Student: The target is the NIF system FeS cluster assembly NifU N-terminal domain-containing protein from Alphaproteobacteria.

Target sequence: MQSIYQDQLLALARRVRDNSSLVLSAPSHVAEVNNPVCGDRVLSTIKLENNMIIAAHAEAKGCALCEAGAGLWLDIVVGQNISSLLSYHAALTSWLAGKDDTQISVRFPNGLDSFSPVRPIKNRHKCVTLAFSTADKFKRV

Starting minibinder sequence: SSRDEEDLRIFLELDGMPPEEFAAMLDEADDEEARHMYEVLSSVVKDHPEYAERYRGRLEELKARA

Predicted starting complex, target first:
């Protein structure tokens, strides 16, 4: 018997793990974030043209939720500017914390329902949000 | 279902647990609990073989108790 949530979370994680051929050859910016409590790490690279992210890559090392969160980040990042990534980080963090926020200012293309079982597990929220915390850490290469 | 939610919770706990916490938890688990954890984690690896190496050690320890 398989949980639909388990399959959906691991599919997101697999996107990041399978993304070996998508390392950007000429990124314009890089960010790295760590969770020192559990050792999770995300390295994100993007290419900006005219203030828009036209390509993105992420490497995630850690738990399955860290990988799934990085997969969710990859789902939304192309087409955004860095400022809107801050809005995605805030929205995800608030939603995990239990706020029933149907705000239309950000849109997760596949929704957040796959992460519904994580909402009551407060100590795992940072695993999910780690990739989104890169939003204020990008530096020009 | 509530069983699917319990199995996912067990998986997420096992996946996020540091090695020392896993060892302590396993010392306190009864045989039925260890068998259930083994079944959950085995099912993940069966359906997602790319995770086999990540959970190999824990599966070995759980199987020894099951």

None of these binders has been made or tested, so all structures and binding effects are predictions. What does V44Q do to the starting binder?

Tutor: Predicted affinity falls, and the starting design remains the reference. Binder Val44, on helix 3, only grazes target Gln6 and Leu10. With glutamine there, the binder cannot be placed reliably on the target. A longer, polar side chain may suit this spot poorly, but there are no dependable new contacts to check that against.

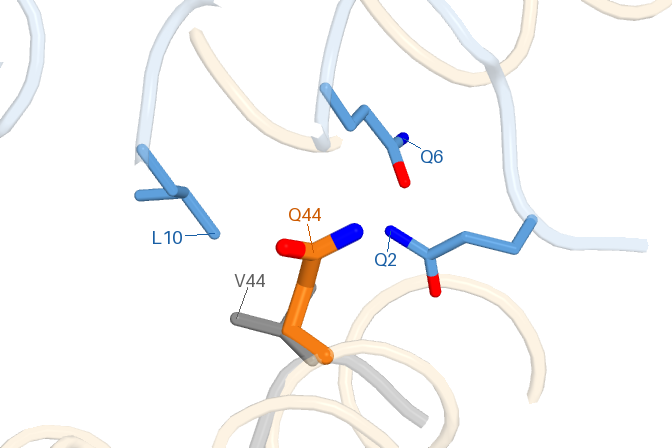
V44Q near target Gln6 and Leu10, with the old side chain in gray, the new one in orange and target residues in blue. Dashes in these pictures mark polar contacts in a single prediction; the description keeps to bonds found in a majority of the models.

Student: What about L8F?

Tutor: Predicted affinity rises, making this variant the reference. Binder Leu8, on helix 1, rests against target Gln6 and Pro117. Phenylalanine keeps both and also reaches target Tyr5, Leu9 and Val118, so the larger ring probably fills this mostly hydrophobic patch more completely. Nearby, binder Asp4 gains a backbone hydrogen bond to target Ser3, and binder Glu5 settles against target Tyr5 and Pro117.

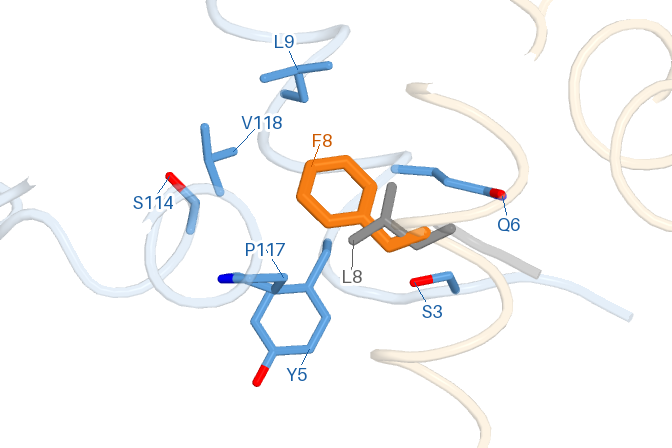
L8F among target Tyr5, Gln6, Leu9, Pro117 and Val118.

Student: How does V44M fare?

Tutor: It is predicted to diminish binding, so valine stays. In the reference, binder Val44 sits against target Gln6. Methionine adds target Leu10, while binder Ser43 gains a hydrogen bond to target Gln2. These extra contacts do not explain the loss, though the glutamine and methionine results together suggest that a compact side chain fits best.

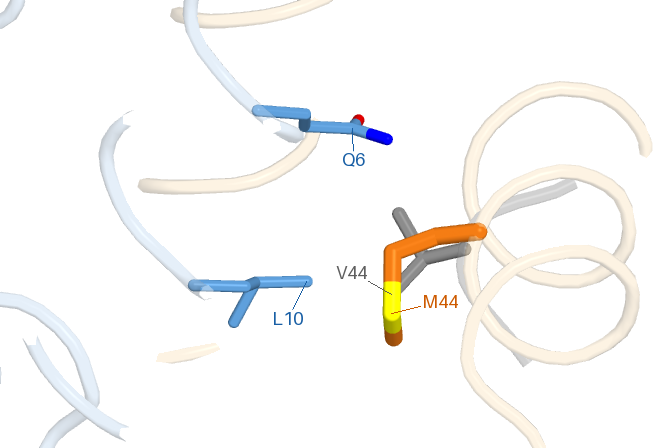
V44M beside target Gln6 and Leu10.

Student: What happens with G16A?

Tutor: Predicted binding is improved, and the mutation is carried forward. Like the glycine before it, binder Ala16 only brushes target Cys63 and Arg124. Elsewhere, binder Phe11 gains contact with target Leu10, binder Leu12 loses its backbone hydrogen bond to target Arg124, and binder Asp15 loses contact with target Cys63. Alanine favors a helix more than glycine does, so the benefit may come from a steadier helix 1.

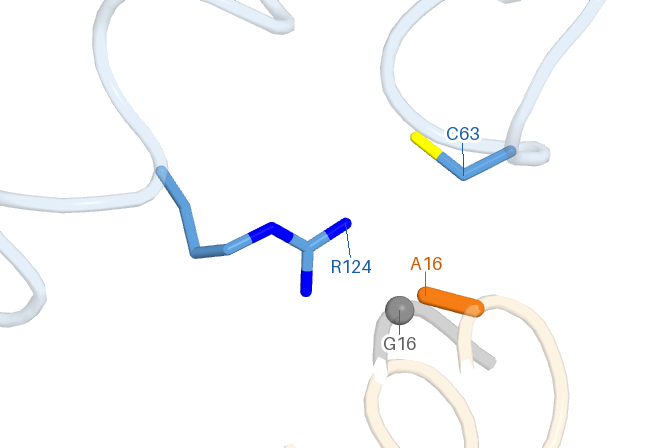
G16A near target Cys63 and Arg124.

Student: And D4A+E13Q?

Tutor: Predicted affinity increases, and both mutations join the reference. Binder Asp4 lies against target Tyr5, whereas alanine meets target Gln2 as well. Binder position 13, also on helix 1, has no lasting target contact in either form. Binder Leu12 recovers its hydrogen bond to target Arg124, binder Arg54 is no longer close to the like charge of target Arg17, and binder Phe11 loses target Leu10. Both mutations remove a negative charge, but their contributions cannot be separated.

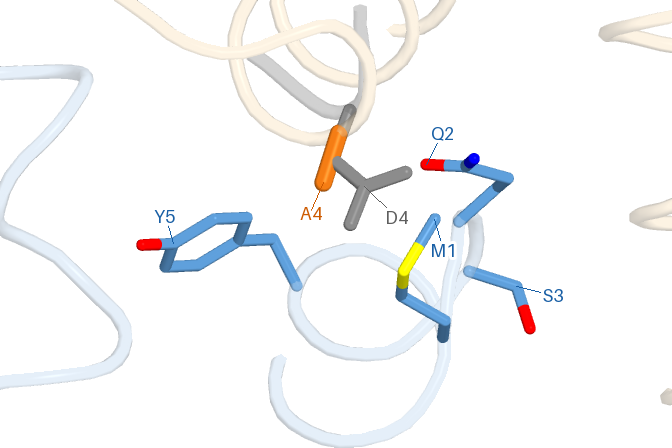
D4A beside target Gln2, Ser3 and Tyr5.

Student: What is the effect of F11I+H48S?

Tutor: Predicted affinity falls sharply, and neither mutation is kept. In the reference, binder Phe11 on helix 1 contacts target Gln6, Leu9 and Ala64. Binder His48, in a loop, hydrogen-bonds to target Asp7 and leans on both it and target Leu10. The variant has no reliable bound arrangement. Replacing two rings with smaller side chains plausibly removes important support, although either mutation could be mainly responsible.

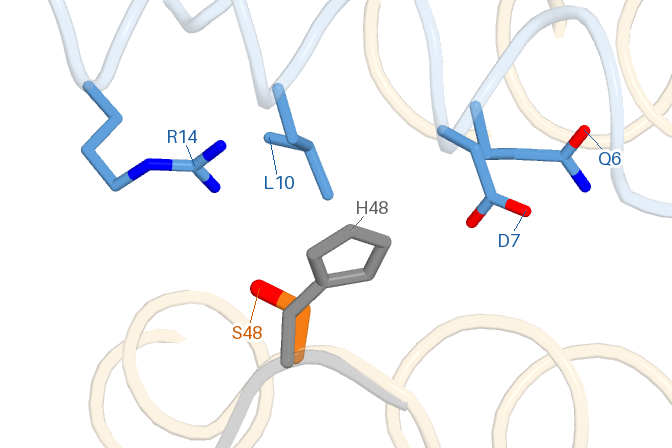
H48S near target Asp7 and Leu10, with the variant laid onto the earlier design's pose.

Student: How about R9Q+H48Y?

Tutor: Predicted binding is reduced, so the reference stands. Binder Arg9, on helix 1, touches target Ile121. Glutamine keeps that contact and adds target Pro117, hydrogen-bonding to its backbone. Binder Tyr48 retains histidine's hydrogen bond to target Asp7, but its packing shifts from target Asp7 and Leu10 to Leu10 and Arg14. Helix 1 gains some other contacts while losing ones to target Tyr5, Gln6 and Val118, a mixed picture with no single evident cause.

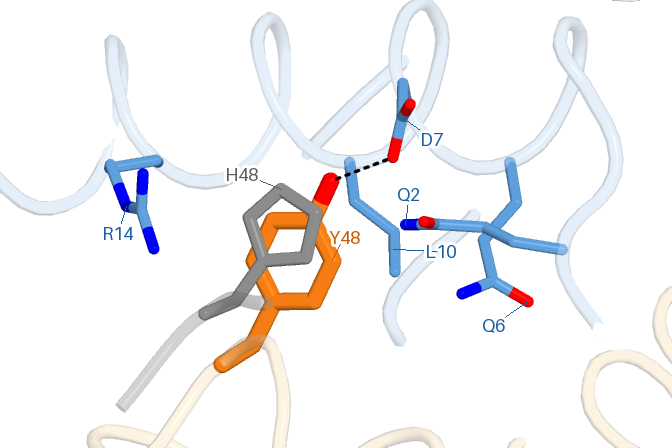
H48Y among target Asp7, Leu10 and Arg14.

Student: What does R9Q do alone?

Tutor: Predicted affinity decreases, and arginine is retained. Binder Gln9 again keeps target Ile121 and adds a hydrogen bond to the backbone of target Pro117. A new hydrogen bond therefore need not help. Arginine's length or positive charge may matter more, though the contacts do not show why.

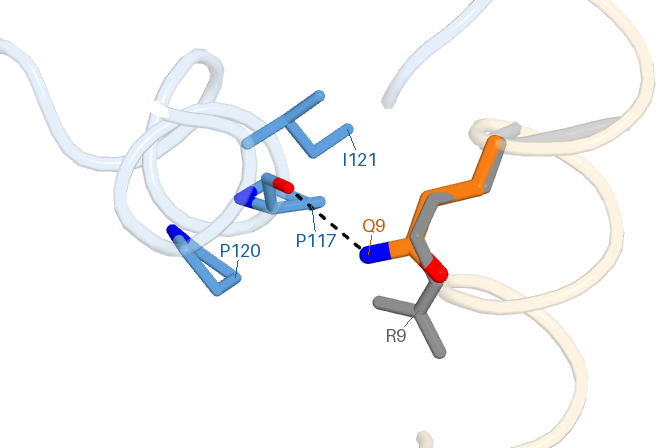
R9Q beside target Pro117, Pro120 and Ile121.

Student: What comes of Y51E+R58K?

Tutor: The pair is predicted to boost binding, and this variant becomes the reference. Both positions lie on binder helix 4. Binder Tyr51 rests against target Leu10 and Arg17, while glutamate keeps the leucine contact and forms a salt bridge with the arginine. Binder position 58 makes no consistent target contact before or after. Meanwhile, binder Arg54 is again close to target Arg17, and binder Phe8 loses target Val118. A negative charge near those two arginines is a plausible benefit, but Y51E is not isolated here.

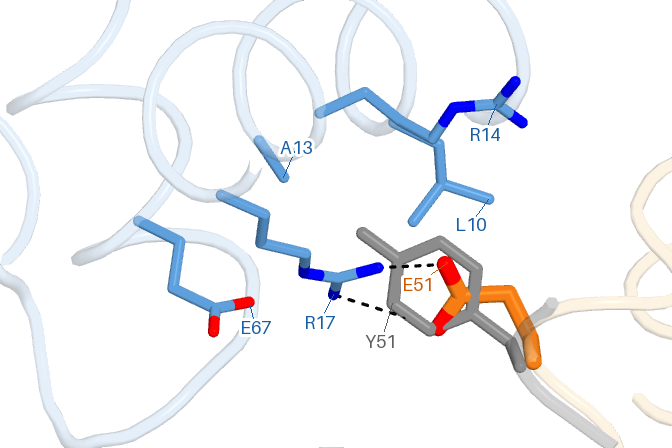
Y51E near target Leu10, Arg14 and Arg17.

Student: And V44M+E51Y?

Tutor: Predicted affinity falls, so both mutations are dropped. Binder Met44 contacts target Leu10 in place of valine's partner, target Gln6. Binder Tyr51 trades the salt bridge for packing and a hydrogen bond with target Arg17, plus a hydrogen bond to the backbone of target Leu10. The loss agrees with the earlier result for V44M alone, so it says little about the tyrosine.

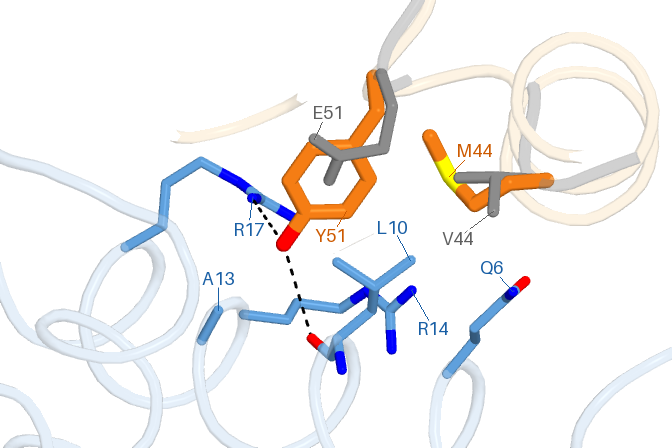
V44M+E51Y with target Gln6, Leu10 and Arg17.

Student: What does F8H do?

Tutor: Predicted binding is greatly reduced, and phenylalanine stays. Binder Phe8 nestles among target Tyr5, Gln6, Leu9 and Pro117. With histidine, the binder docks differently, and its His8 hydrogen-bonds to the backbone of target Pro36 and touches target Cys38 and Gly39. The smaller, more polar ring apparently cannot anchor the binder in the original hydrophobic patch.

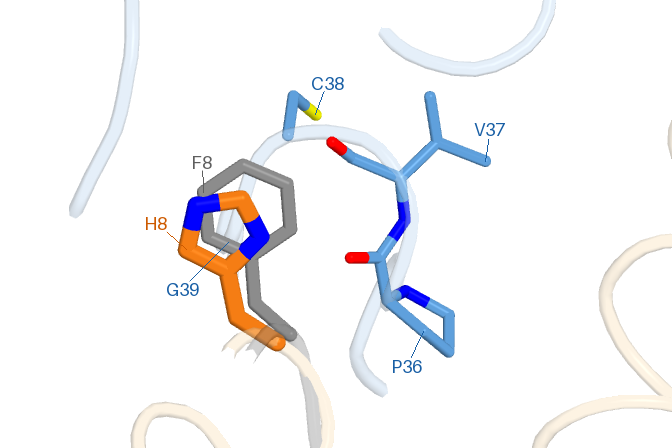
F8H near target Pro36, Cys38 and Gly39, with the old binder laid onto the new pose.

Student: How does V44M+H48Y turn out?

Tutor: Predicted affinity decreases steeply, leaving the reference in place. Binder Met44 gives up valine's contact with target Gln6 and only skims target Gln2 and Leu10. Binder Tyr48 keeps histidine's contacts with target Asp7 and Leu10 and adds Gln2. Target Gln2 also engages binder Asp47 and leaves binder Ala4, while binder Phe11 loses target Gln6. Two bulkier side chains along the same target helix may disturb how it sits against the binder.

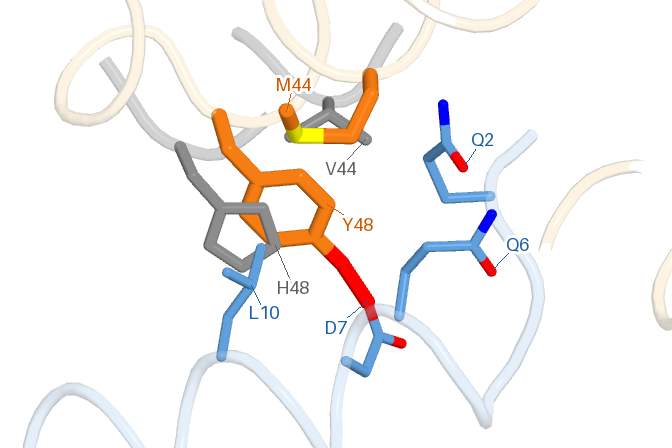
V44M+H48Y alongside target Gln2, Gln6, Asp7 and Leu10.

Student: What about R9E+R54E?

Tutor: This variant is predicted to diminish binding severely and is set aside. In the reference, binder Arg54 on helix 4 forms a salt bridge with target Glu67 and a hydrogen bond to the backbone of target Gly62. Glutamate loses both and is probably repelled by the former salt-bridge partner. Binder Glu9 still touches target Ile121, but lacks the hydrogen bond that arginine now makes to the backbone of target Pro117. Binder Ala4 and Glu5 lose contacts too. Both charge reversals may contribute.

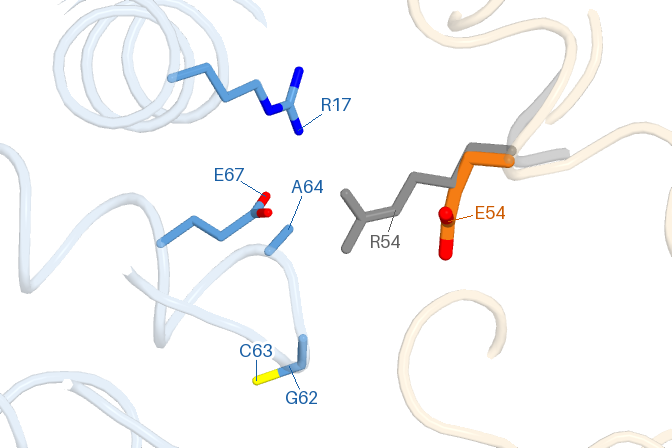
R54E near target Arg17, Gly62 and Glu67.

Student: What happens with R9Y?

Tutor: Predicted affinity falls, so arginine remains. Binder Tyr9 preserves the hydrogen bond to the backbone of target Pro117 and the contact with target Ile121, and also lies against that proline. However, binder Glu5 loses target Pro117, and binder Ala4 loses target Gln2. The ring may gain its contact at its neighbors' expense.

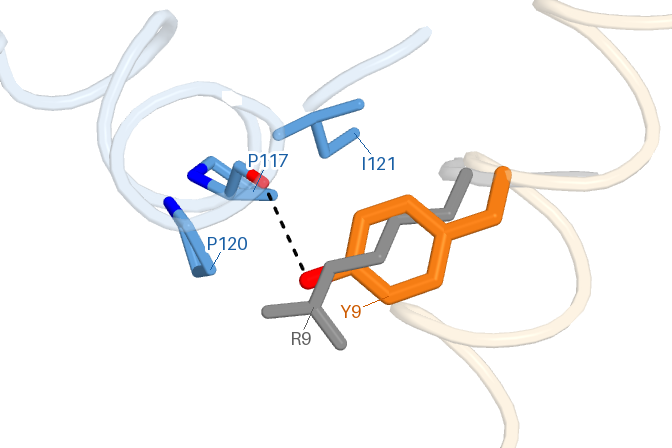
R9Y beside target Pro117, Pro120 and Ile121.

Student: And E51Y+E61A?

Tutor: Predicted binding is essentially unchanged, and the reference is kept. Binder Tyr51 still meets target Leu10 and replaces the salt bridge to target Arg17 with packing. Binder position 61, on helix 4, has no stable target contact either way. Unless the alanine offsets a loss, tyrosine and glutamate serve about equally well, which cautions against crediting the earlier Y51E+R58K gain to the salt bridge alone.

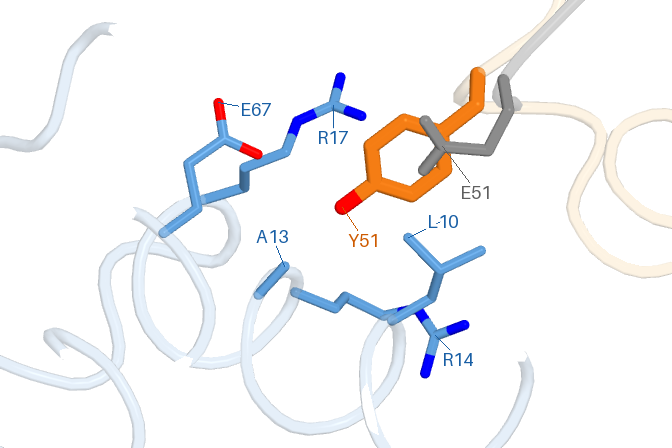
E51Y near target Leu10, Arg14 and Arg17.

Student: How does H48Y+E51Y compare with the reference?

Tutor: Predicted affinity decreases, and neither mutation is adopted. Binder Tyr48 hydrogen-bonds to the backbone of target Asp7, keeps target Leu10 and exchanges histidine's packing against Asp7 for target Arg14. Binder Tyr51 swaps the salt bridge with target Arg17 for packing and a hydrogen bond, while binder Arg54 loses its hydrogen bond to target Gly62. Every variant containing H48Y has reduced predicted binding, which suggests that histidine fits better, although that mutation never appears alone.

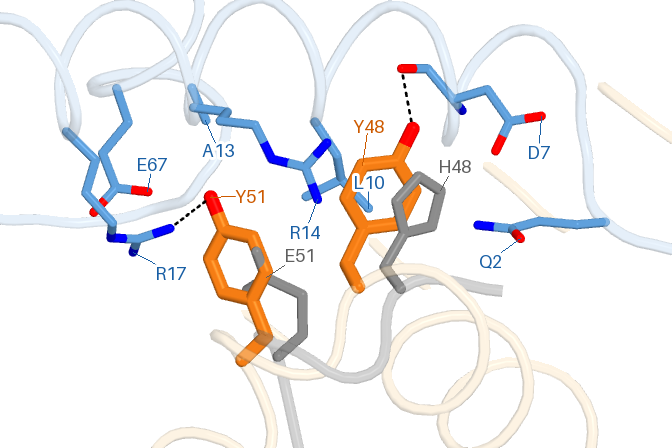
H48Y+E51Y with target Asp7, Leu10, Arg14 and Arg17.

Student: Which design comes out best overall?

Tutor: The one carrying D4A+L8F+E13Q+G16A+Y51E+R58K. Its predicted binding is greatly improved over the start, and its interface is modelled with confidence.

Final sequence: SSRAEEDFRIFLQLDAMPPEEFAAMLDEADDEEARHMYEVLSSVVKDHPEEAERYRGKLEELKARA

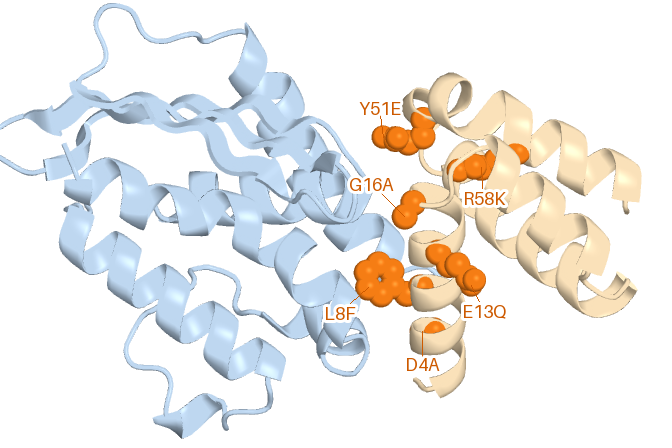
The whole final complex, with the target in pale blue, the binder in pale orange and side chains that differ from the start as orange spheres.

Student: So what does this target want from a binder?

Tutor: The predictions most clearly favor a large hydrophobic ring at binder position 8, where phenylalanine sits among target Tyr5, Gln6, Leu9 and Pro117. Along the same helix, they prefer binder Arg9 beside target Pro117 and Ile121, and alanine over glycine at binder position 16. Binder Phe11 covers target Gln6 and Leu10. Binder Leu12 and Asp15 extend the interface to target Leu65, Arg124 and Ala64, though neither is ever varied.

Elsewhere, the predictions favor a compact binder Val44 against target Gln6 and, judging from paired mutations, binder His48 against target Asp7 and Leu10. Helix 4 offers complementary charges: binder Glu50 pairs with target Arg14, binder Glu51 with target Arg17, and binder Arg54 with target Glu67. The first is never varied, and tyrosine may substitute for the second.

They argue against histidine at binder position 8, longer side chains at 44, glutamine or tyrosine at 9, and probably tyrosine at 48. Shrinking binder positions 11 and 48 together, or making 9 and 54 both acidic, is predicted to be especially costly.